The target was dTTP/UTP pyrophosphatase from the TACK group.

Target sequence: MDEKIIILVSSSPRRSEILKKFKFKYKTLTPKIEEEIEGDPIEVVKRNAKKKVLDNLNTDLLGLYVGVDTIVYIDGKIIGKPKSLEEAREILRKLSGKKHKVISGIYIYDNIRGIEKFSYIETEVKLKELSEKELEWYVSTGEPMDAAGGYKIQGLGGLFIEWINGDYYNVVGLPINKLYNMIMELGLNPMEFMENNL

Starting nanobody, numbered sequentially along the chain: QVQLQESGGGLVQPGGSLRLSCAASGLTVSTNTVSWYRQAPGKERELVATTIPIDDHKQYADSVKGRFTISRDNAKNTVSLQMNSLKPEDTAVYYCNLLRNSGGRATKYWGQGTQVTVSS

Predicted starting complex, target first:
Amino acid sequence: MDEKIIILVSSSPRRSEILKKFKFKYKTLTPKIEEEIEGDPIEVVKRNAKKKVLDNLNTDLLGLYVGVDTIVYIDGKIIGKPKSLEEAREILRKLSGKKHKVISGIYIYDNIRGIEKFSYIETEVKLKELSEKELEWYVSTGEPMDAAGGYKIQGLGGLFIEWINGDYYNVVGLPINKLYNMIMELGLNPMEFMENNL
Amino acid sequence: QVQLQESGGGLVQPGGSLRLSCAASGLTVSTNTVSWYRQAPGKERELVATTIPIDDHKQYADSVKGRFTISRDNAKNTVSLQMNSLKPEDTAVYYCNLLRNSGGRATKYWGQGTQVTVSS
Repeated sequence: MDEKIIILVSSSPRRSEILKKFKFKYKTLTPKIEEEIEGDPIEVVKRNAKKKVLDNLNTDLLGLYVGVDTIVYIDGKIIGKPKSLEEAREILRKLSGKKHKVISGIYIYDNIRGIEKFSYIETEVKLKELSEKELEWYVSTGEPMDAAGGYKIQGLGGLFIEWINGDYYNVVGLPINKLYNMIMELGLNPMEFMENNL
Repeated sequence: QVQLQESGGGLVQPGGSLRLSCAASGLTVSTNTVSWYRQAPGKERELVATTIPIDDHKQYADSVKGRFTISRDNAKNTVSLQMNSLKPEDTAVYYCNLLRNSGGRATKYWGQGTQVTVSS
């Protein structure tokens, strides 16, 4: 049996949609995880991504387990998902008119070979200055609540992005080029994890 | 030849404790993922606890968190499951499972099982 499949451990529909867009063969598992937001940002995304995977390994489901953690980093502080609409407002006011980094950690565990790999990627993002009317409208849509930093570049939040310097898919939530390269660095052929292309 | 042998099952009253042991021969537990599964009559087998060599990471089913502890004894080549605060719903045959990673393949090995009965 060929076990060339991605097992994405994520509750984010955006991450599975990216895998589907690039025609990866995948299954999803939903993590139960406490999000750590203190300490060095690279160590935070590493620990969170790794914990998602290791807490959800299933010896009856063989494949390449992938965990991802994505944070927003500004002024020496890590910003996760808003816990309330009021927190979303506070976050968006903090990002308004400023540059910030979107940092993702990717952790892979190949439970066929028992091999692990971690990598990270940073992308710089600039938001326009938000008027209070723009901010209140965007928060009222509910879109901020399931995204680190309180915005989605691929959704309505895209109206507010002046520019990015880095990987668009990292800002969406799954740095697909990094994942592709990590599969190669593991000595695997990424095309074997994909459906046939036309 | 790889063999896994469970021991330590038995009859215990609710609230009691048992310690299961899985002894491995033919390969080492220190470098392999070892899990405990259980199967109650008429139910599908379910994962209870796993110990992973990476960082000695451990995971537990929600139903046993805080009550069960998996541990590895590399010198004795065993993995144990300490079961505290046992409930009637913990009644099942408990199986040790080892996932061996060798030659680009993963092979599962199973023990014969040990019965745990929690009853007053």

Nothing reported here was measured; every structure and every effect on binding is a computed prediction.

## Mutant 1

I52M + D55G + A106V was predicted to be strongly unfavorable for binding. In the template, at this point the starting nanobody, CDR2 residue Ile52 lay against target Leu57, and nearby Asp55 formed a salt bridge with target Lys50. In CDR3, Ala106 touched target Leu62 and Ile112. The mutant could not be placed reliably on the target. Glycine cannot form the salt bridge, but any of the three swaps may have contributed, and none was kept.

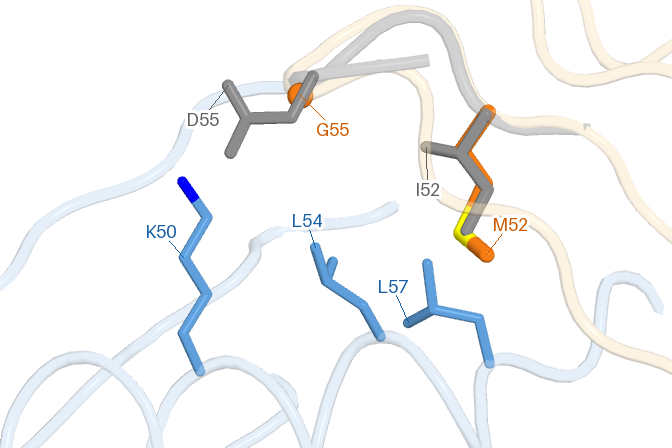
I52M and D55G laid onto the template's pose, with old side chains in gray, new ones in orange, and target Lys50, Leu54 and Leu57 in blue. In every panel, a dashed line is a polar contact in that particular model; a bond that most other predictions lack is treated as absent in the text.

## Mutant 2

The swap modeled here was A106W, and it appeared to impair binding severely. The methyl group of binder Ala106 had rested against target Leu62 and Ile112, whereas tryptophan gave no dependable binding mode. Although both neighbors are hydrophobic, there was probably too little room for an indole ring. Alanine stayed.

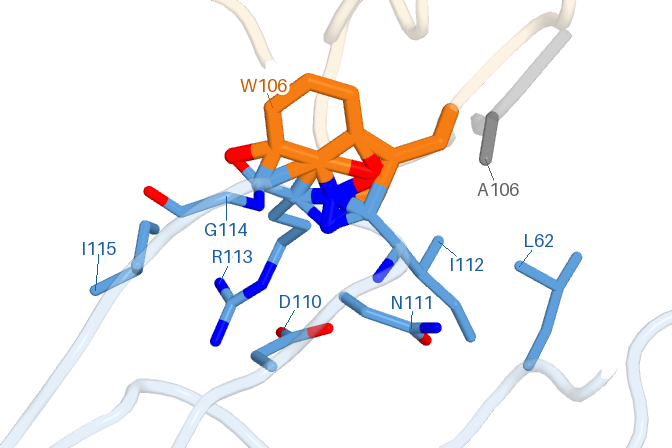
A106W beside target Leu62 and the stretch from Asp110 to Ile115.

## Mutant 3

K108Y could be called a heavy loss for predicted binding. Lys108, in CDR3, had donated a hydrogen bond to the backbone of target Thr59 and formed a salt bridge with target Asp60. With tyrosine, the binder's position became uncertain, and the swap was discarded. This acidic target loop seemed to suit a flexible, positively charged donor better than a rigid, neutral ring.

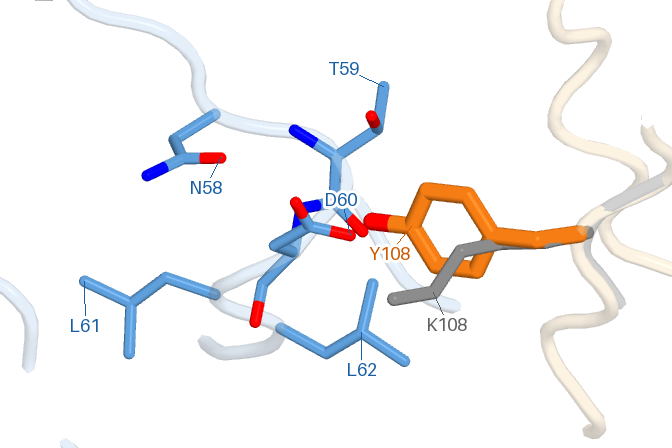
K108Y laid onto the template's pose, with target residues Asn58 to Leu62.

## Mutant 4

For S35R + D55E + K108R, the direction of predicted binding was steeply downward. Ser35 in CDR1 had only grazed target Thr59, while binder Asp55 and Lys108 had paired with target Lys50 and Asp60, respectively. No convincing complex emerged, and the template stood. Two swaps preserved charge, so crowding by the much larger Arg35 was a plausible cause, although it was not tested alone.

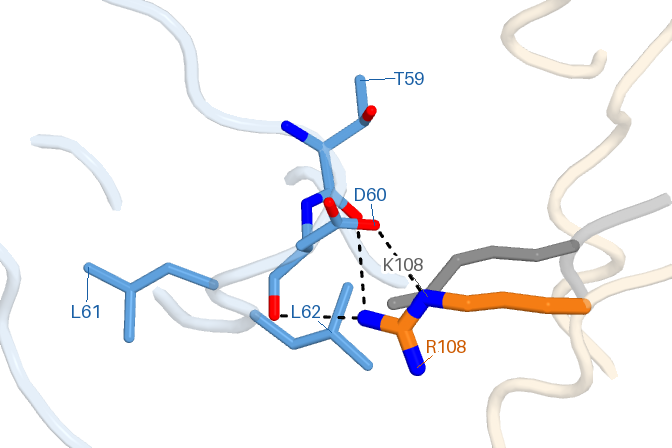
K108R beside target Thr59, Asp60, Leu61 and Leu62.

## Mutant 5

The computed effect of A106F on binding was highly unfavorable. The binder's alanine had fitted against target Leu62 and Ile112, but phenylalanine left no well-defined interface and was rejected. Together with the tryptophan result, this suggested that the CDR3 position could not accommodate aromatic bulk.

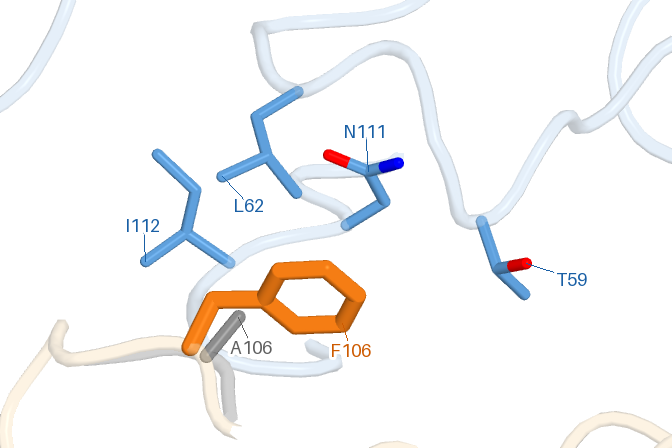
A106F among target Thr59, Leu62, Asn111 and Ile112.

## Mutant 6

When H57E was modeled, it appeared to weaken binding greatly. His57 in CDR2 had leaned on a target helix, touching its Leu54 and hydrogen bonding to its Asp55. The glutamate mutant had no trustworthy placement and was dropped. It would have removed the ring and brought a negative charge toward the target's aspartate, making repulsion a reasonable explanation.

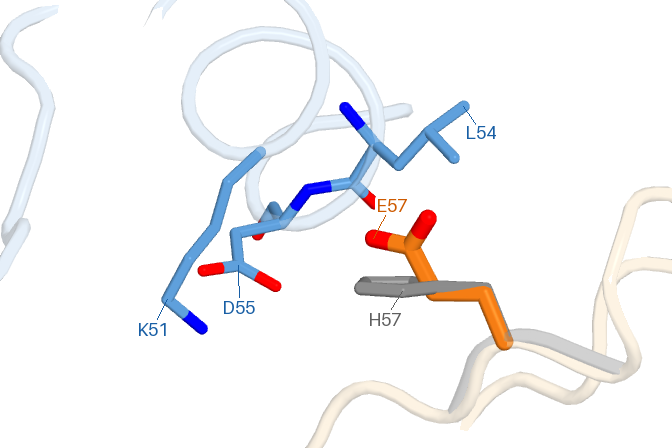
H57E laid onto the template's pose, near target Lys51, Leu54 and Asp55.

## Mutant 7

D56G + K58T + N101P counted as a win for predicted binding and became the template. CDR2 positions 56 and 58 made no persistent target contact before or after. In CDR3, Asn101 had hydrogen bonded to the backbone of target Asn111 and Ile112 and lain against Ile112, Arg113 and Gly114. Proline, which has no hydrogen-bond donor, kept only the packing with Ile112 and Arg113.

Elsewhere, binder Ile52 reached target Tyr109, and binder Gln59 gained a hydrogen bond to the backbone of target Asp55. Binder His57 lost its bond to that aspartate, and binder Asn97 and Leu99 lost their contacts with target Thr59. These exchanges did not clearly explain the gain, and no single swap could be credited.

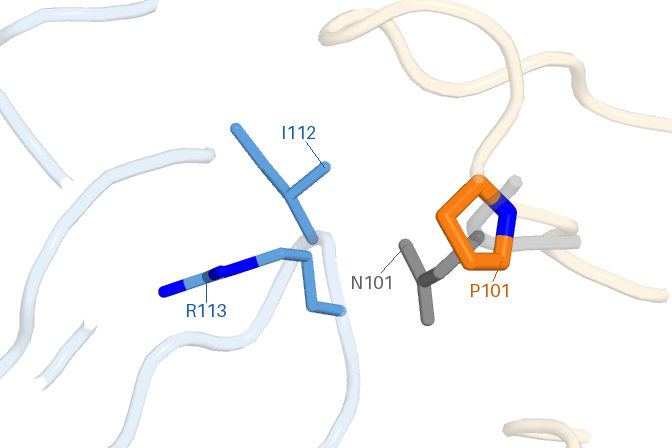
N101P beside target Ile112 and Arg113, with the old binder laid onto the new pose.

## Mutant 8

With D55G + G104I + R105K, predicted binding moved sharply downward. Binder Asp55 had bridged to target Lys50, despite lying near the like charge of target Glu116. In CDR3, Gly104 had brushed target Glu3 and Lys4, and Arg105 had brushed target Glu3 and Ile112. The mutant lacked a reliable orientation and was set aside. Losing the salt bridge or restricting the loop at Gly104 could each have mattered.

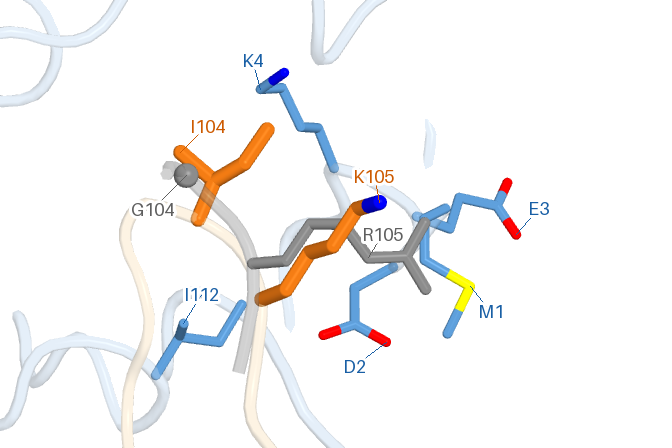
G104I and R105K near target Met1 to Lys4 and Ile112.

## Mutant 9

The predicted effect of D55G + G56D + T107N on binding was very unfavorable. Binder Gly56 and Thr107 had made no lasting target contact, so the only established interaction at the altered positions was between binder Asp55 and target Lys50. No credible complex was obtained, suggesting that an aspartate one position along CDR2 could not stand in, at least in this combination. The template was unchanged.

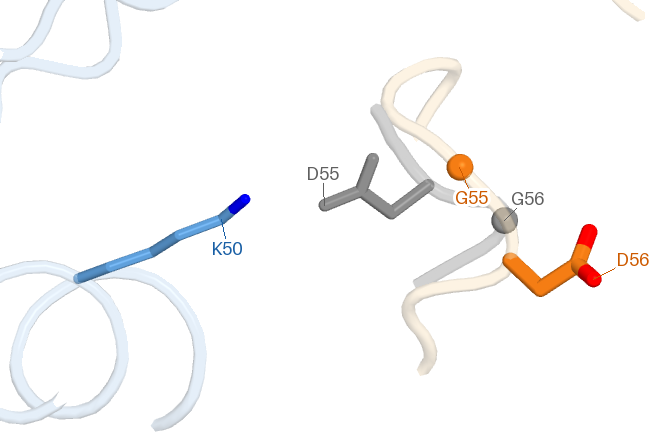
D55G and G56D with target Lys50.

## Mutant 10

T50S + I52T + I54L was computed to be deeply unfavorable for binding. Within CDR2, Thr50 had skimmed target Thr59, Ile52 had packed against target Leu57 and Tyr109, and Ile54 had met target Tyr109 and Glu116. The mutant's contacts could not be assigned, and it was not retained. A smaller, polar threonine at position 52 may have weakened the hydrophobic packing, though that swap was not isolated.

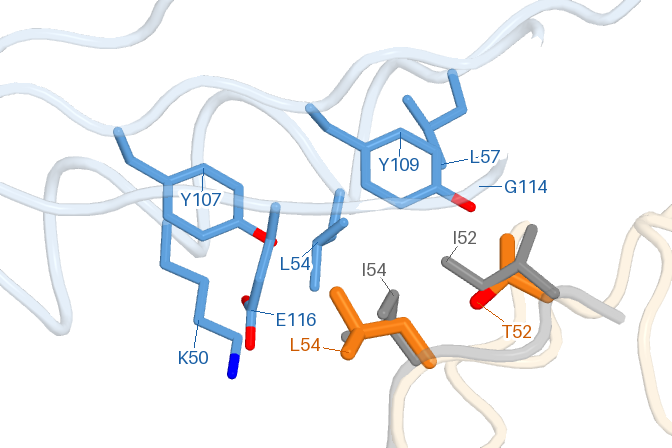
I54L and I52T with target residues including Leu54, Leu57, Tyr109 and Glu116.

## Mutant 11

Modeled together, Q59M + P101Y + R105P appeared to impair binding badly. Gln59 in CDR2 had hydrogen bonded to the backbone of target Asp55 and Leu57, which a methionine side chain cannot do. Binder Pro101 had sat against target Ile112 and Arg113, while binder Arg105 was peripheral. The complex became ill defined, perhaps through lost hydrogen bonds, crowding by tyrosine or a CDR3 bent by the new proline. All three swaps were discarded.

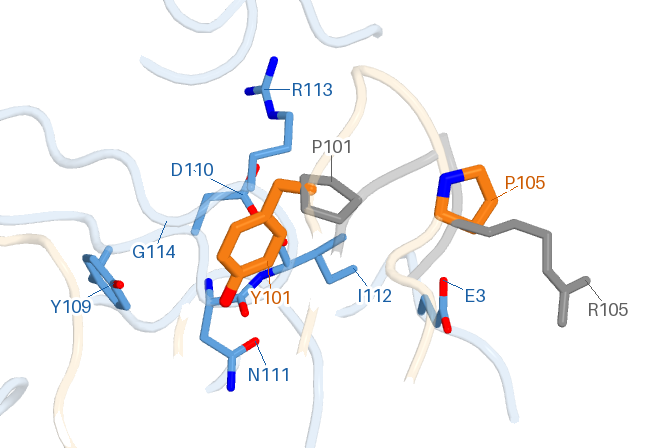
P101Y and R105P laid onto the template's pose, with target Glu3 and Tyr109 to Gly114.

## Mutant 12

P101I amounted to a major loss for predicted binding. The binder's compact proline had fitted against target Ile112 and Arg113, but isoleucine yielded no secure placement, so proline remained. Hydrophobicity alone was evidently insufficient. Because asparagine had also been accommodated here, the likely difficulty was isoleucine's bulk and its branching close to the backbone.

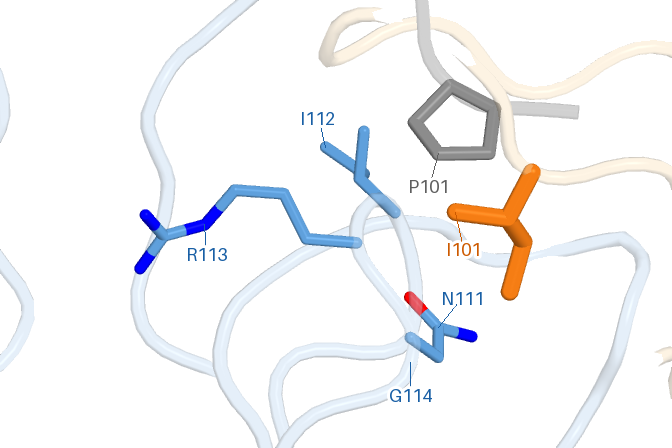
P101I beside target Asn111, Ile112, Arg113 and Gly114.

## Mutant 13

D55Y + H57Y + Q59K sent predicted binding far downward. These CDR2 positions had supplied the salt bridge to target Lys50, a hydrogen bond to the backbone of target Leu54, and bonds to the backbone of target Asp55 and Leu57, respectively. No dependable arrangement replaced them, and the template was retained. Disruption of this row of polar contacts was a likely cause, but the swaps' separate shares were unknown.

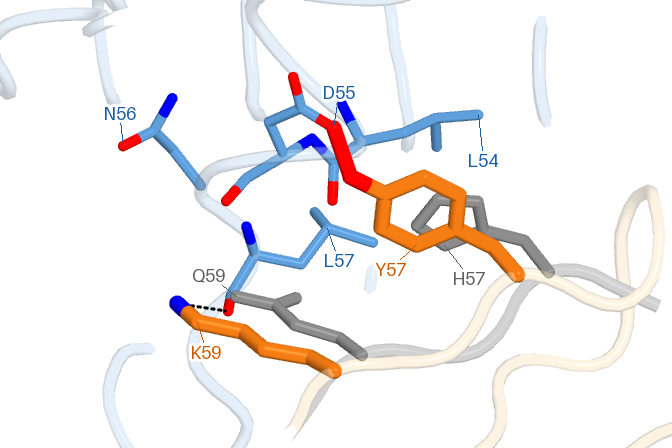
Q59K and H57Y along target Leu54, Asp55, Asn56 and Leu57.

## Mutant 14

For P53R + P101I + G104K, the computed effect on binding was severely unfavorable. Binder Pro53 had lightly touched target Tyr109 and Gly114, binder Pro101 had rested on target Ile112 and Arg113, and binder Gly104 had grazed the target's N-terminal segment. The mutant could not be positioned with confidence and was rejected. P101I had been damaging alone, so little could be concluded about the two added positive charges.

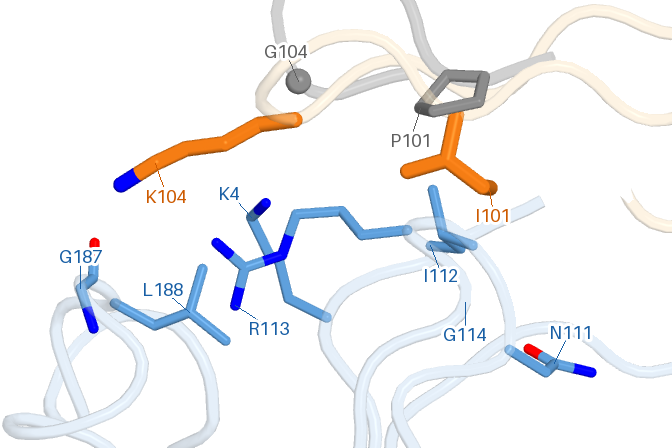
G104K and P101I laid onto the template's pose, with target Lys4, Asn111 to Gly114, Gly187 and Leu188.

## Mutant 15

P101A was predicted to be favorable for binding and was carried into the template. Alanine preserved proline's packing against target Ile112 and Arg113, and binder Ala106 picked up contact with Ile112 in this model. A methyl group thus appeared sufficient at position 101. Releasing proline's backbone constraint may have let CDR3 settle more comfortably against the target loop.

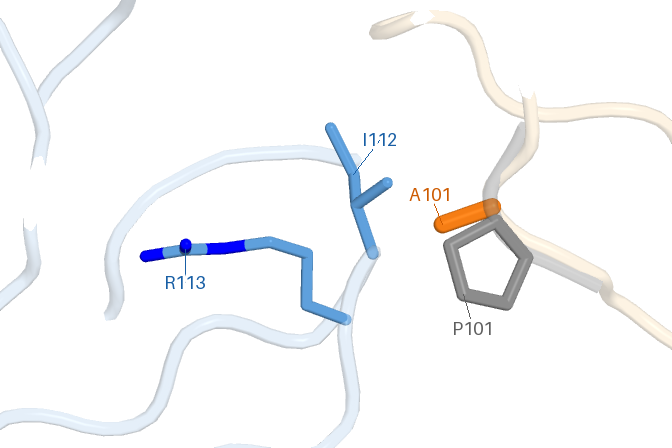
P101A beside target Ile112 and Arg113.

## Mutant 16

K108R was then modeled alone, and it appeared to enhance binding. Binder Lys108 had bonded to the backbone of target Thr59 and formed a salt bridge with target Asp60. Arginine kept the backbone bond and added a hydrogen bond to the Thr59 side chain, while the salt bridge disappeared. Its broad guanidinium group, with several donors, probably matched this loop better. The swap joined the template, and its success suggested that mutant 4 had suffered from the accompanying swaps or the earlier background.

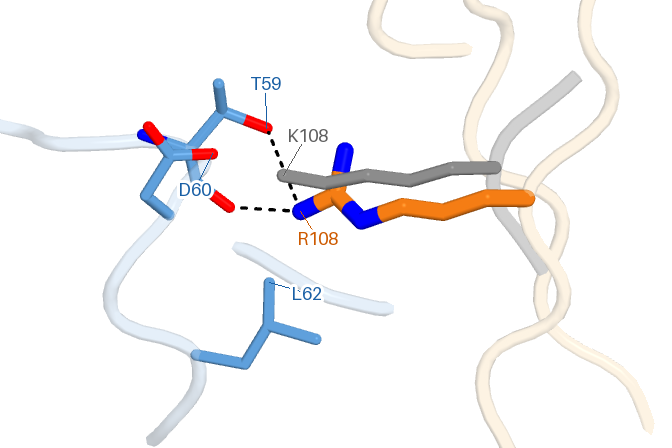
K108R with target Thr59, Asp60 and Leu62.

## Mutant 17

I54L was best described as neutral for predicted binding. Leucine at this CDR2 position maintained isoleucine's packing against target Tyr109 and Glu116 and also reached the target's Leu54. The added contact brought no evident benefit, suggesting that either aliphatic isomer served about equally well. The template kept isoleucine.

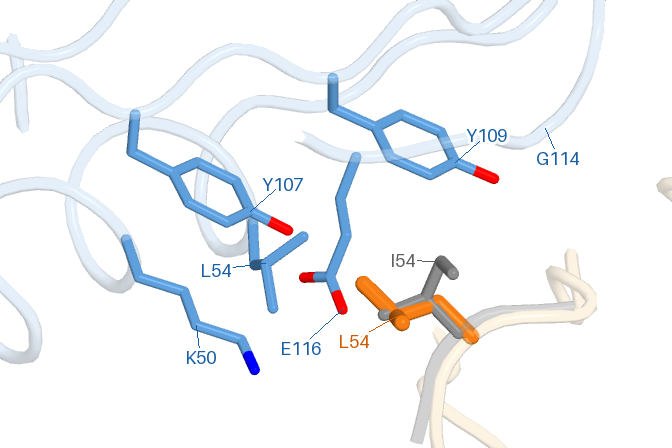
I54L among target Lys50, Leu54, Tyr107, Tyr109, Gly114 and Glu116.

## Mutant 18

With P53R + I54Y + A101T, predicted binding fell steeply. In the template, Pro53 had lain against target Gly114, Ile54 against target Tyr109 and Glu116, and Ala101 against target Ile112 and Arg113. The mutant had no reliable binding mode and was not adopted. Every swap enlarged a side chain already touching the target, so crowding was plausible, although it could not be traced to one position.

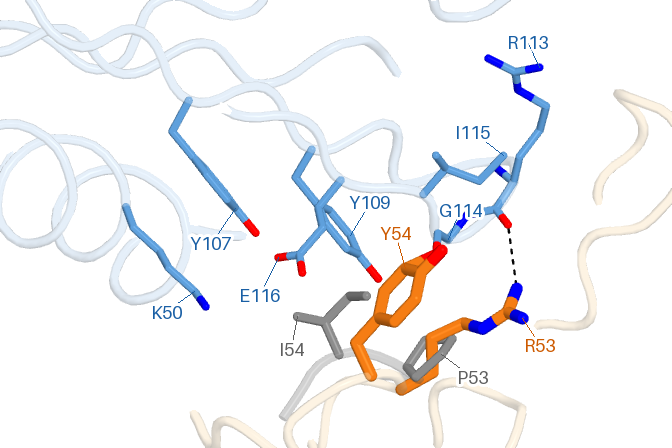
I54Y and P53R with target Lys50, Tyr107, Tyr109 and Arg113 to Glu116.

## The resulting design

The best design was mutant 16, which differed from the start by D56G + K58T + N101A + K108R. It was predicted to bind far better than the starting nanobody, and its interface was modeled with confidence.

Final sequence: QVQLQESGGGLVQPGGSLRLSCAASGLTVSTNTVSWYRQAPGKERELVATTIPIDGHTQYADSVKGRFTISRDNAKNTVSLQMNSLKPEDTAVYYCNLLRASGGRATRYWGQGTQVTVSS

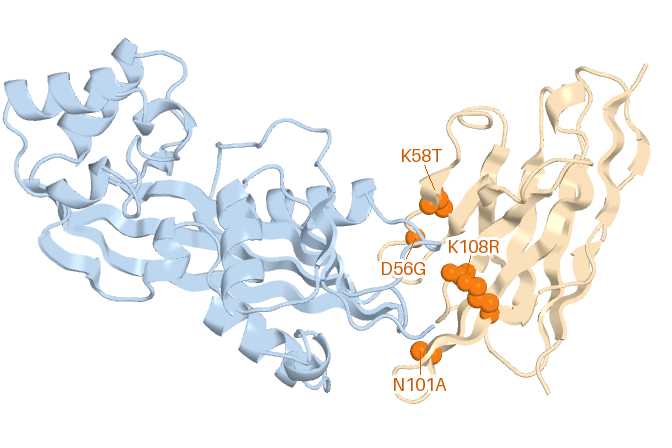
The whole final complex, with the target in pale blue, the binder in pale orange, and side chains that differ from the start as orange spheres.

## What the predictions favored

CDR2 carried much of the interface. The predictions favored aliphatic side chains at binder positions 52 and 54, against target Leu57, Tyr109 and Glu116, with isoleucine or leucine acceptable at 54 and the intervening Pro53 resting on target Gly114. Beside this patch, binder Asp55 paired with target Lys50, while binder His57 and Gln59 hydrogen bonded to the target backbone at Leu54 and, for Gln59, also Leu57. Every mutant that replaced one of these three polar residues fared much worse, although only His57 was changed alone. In the framework, Tyr37 bonded to target Asp60 and Leu47 touched target Thr59, but neither was varied.

The clearest preferences lay in CDR3. Position 101 did best with a small alanine against target Ile112 and Arg113. Position 108 favored a long, positively charged donor, with arginine bonding to target Thr59 preferred over lysine and its salt bridge. The predictions argued against isoleucine at binder position 101, aromatic rings at 106 or 108, and glutamate at 57. Overall, they favored a binder that preserved the CDR2 contacts, stayed small at 101 and 106, and offered arginine at 108.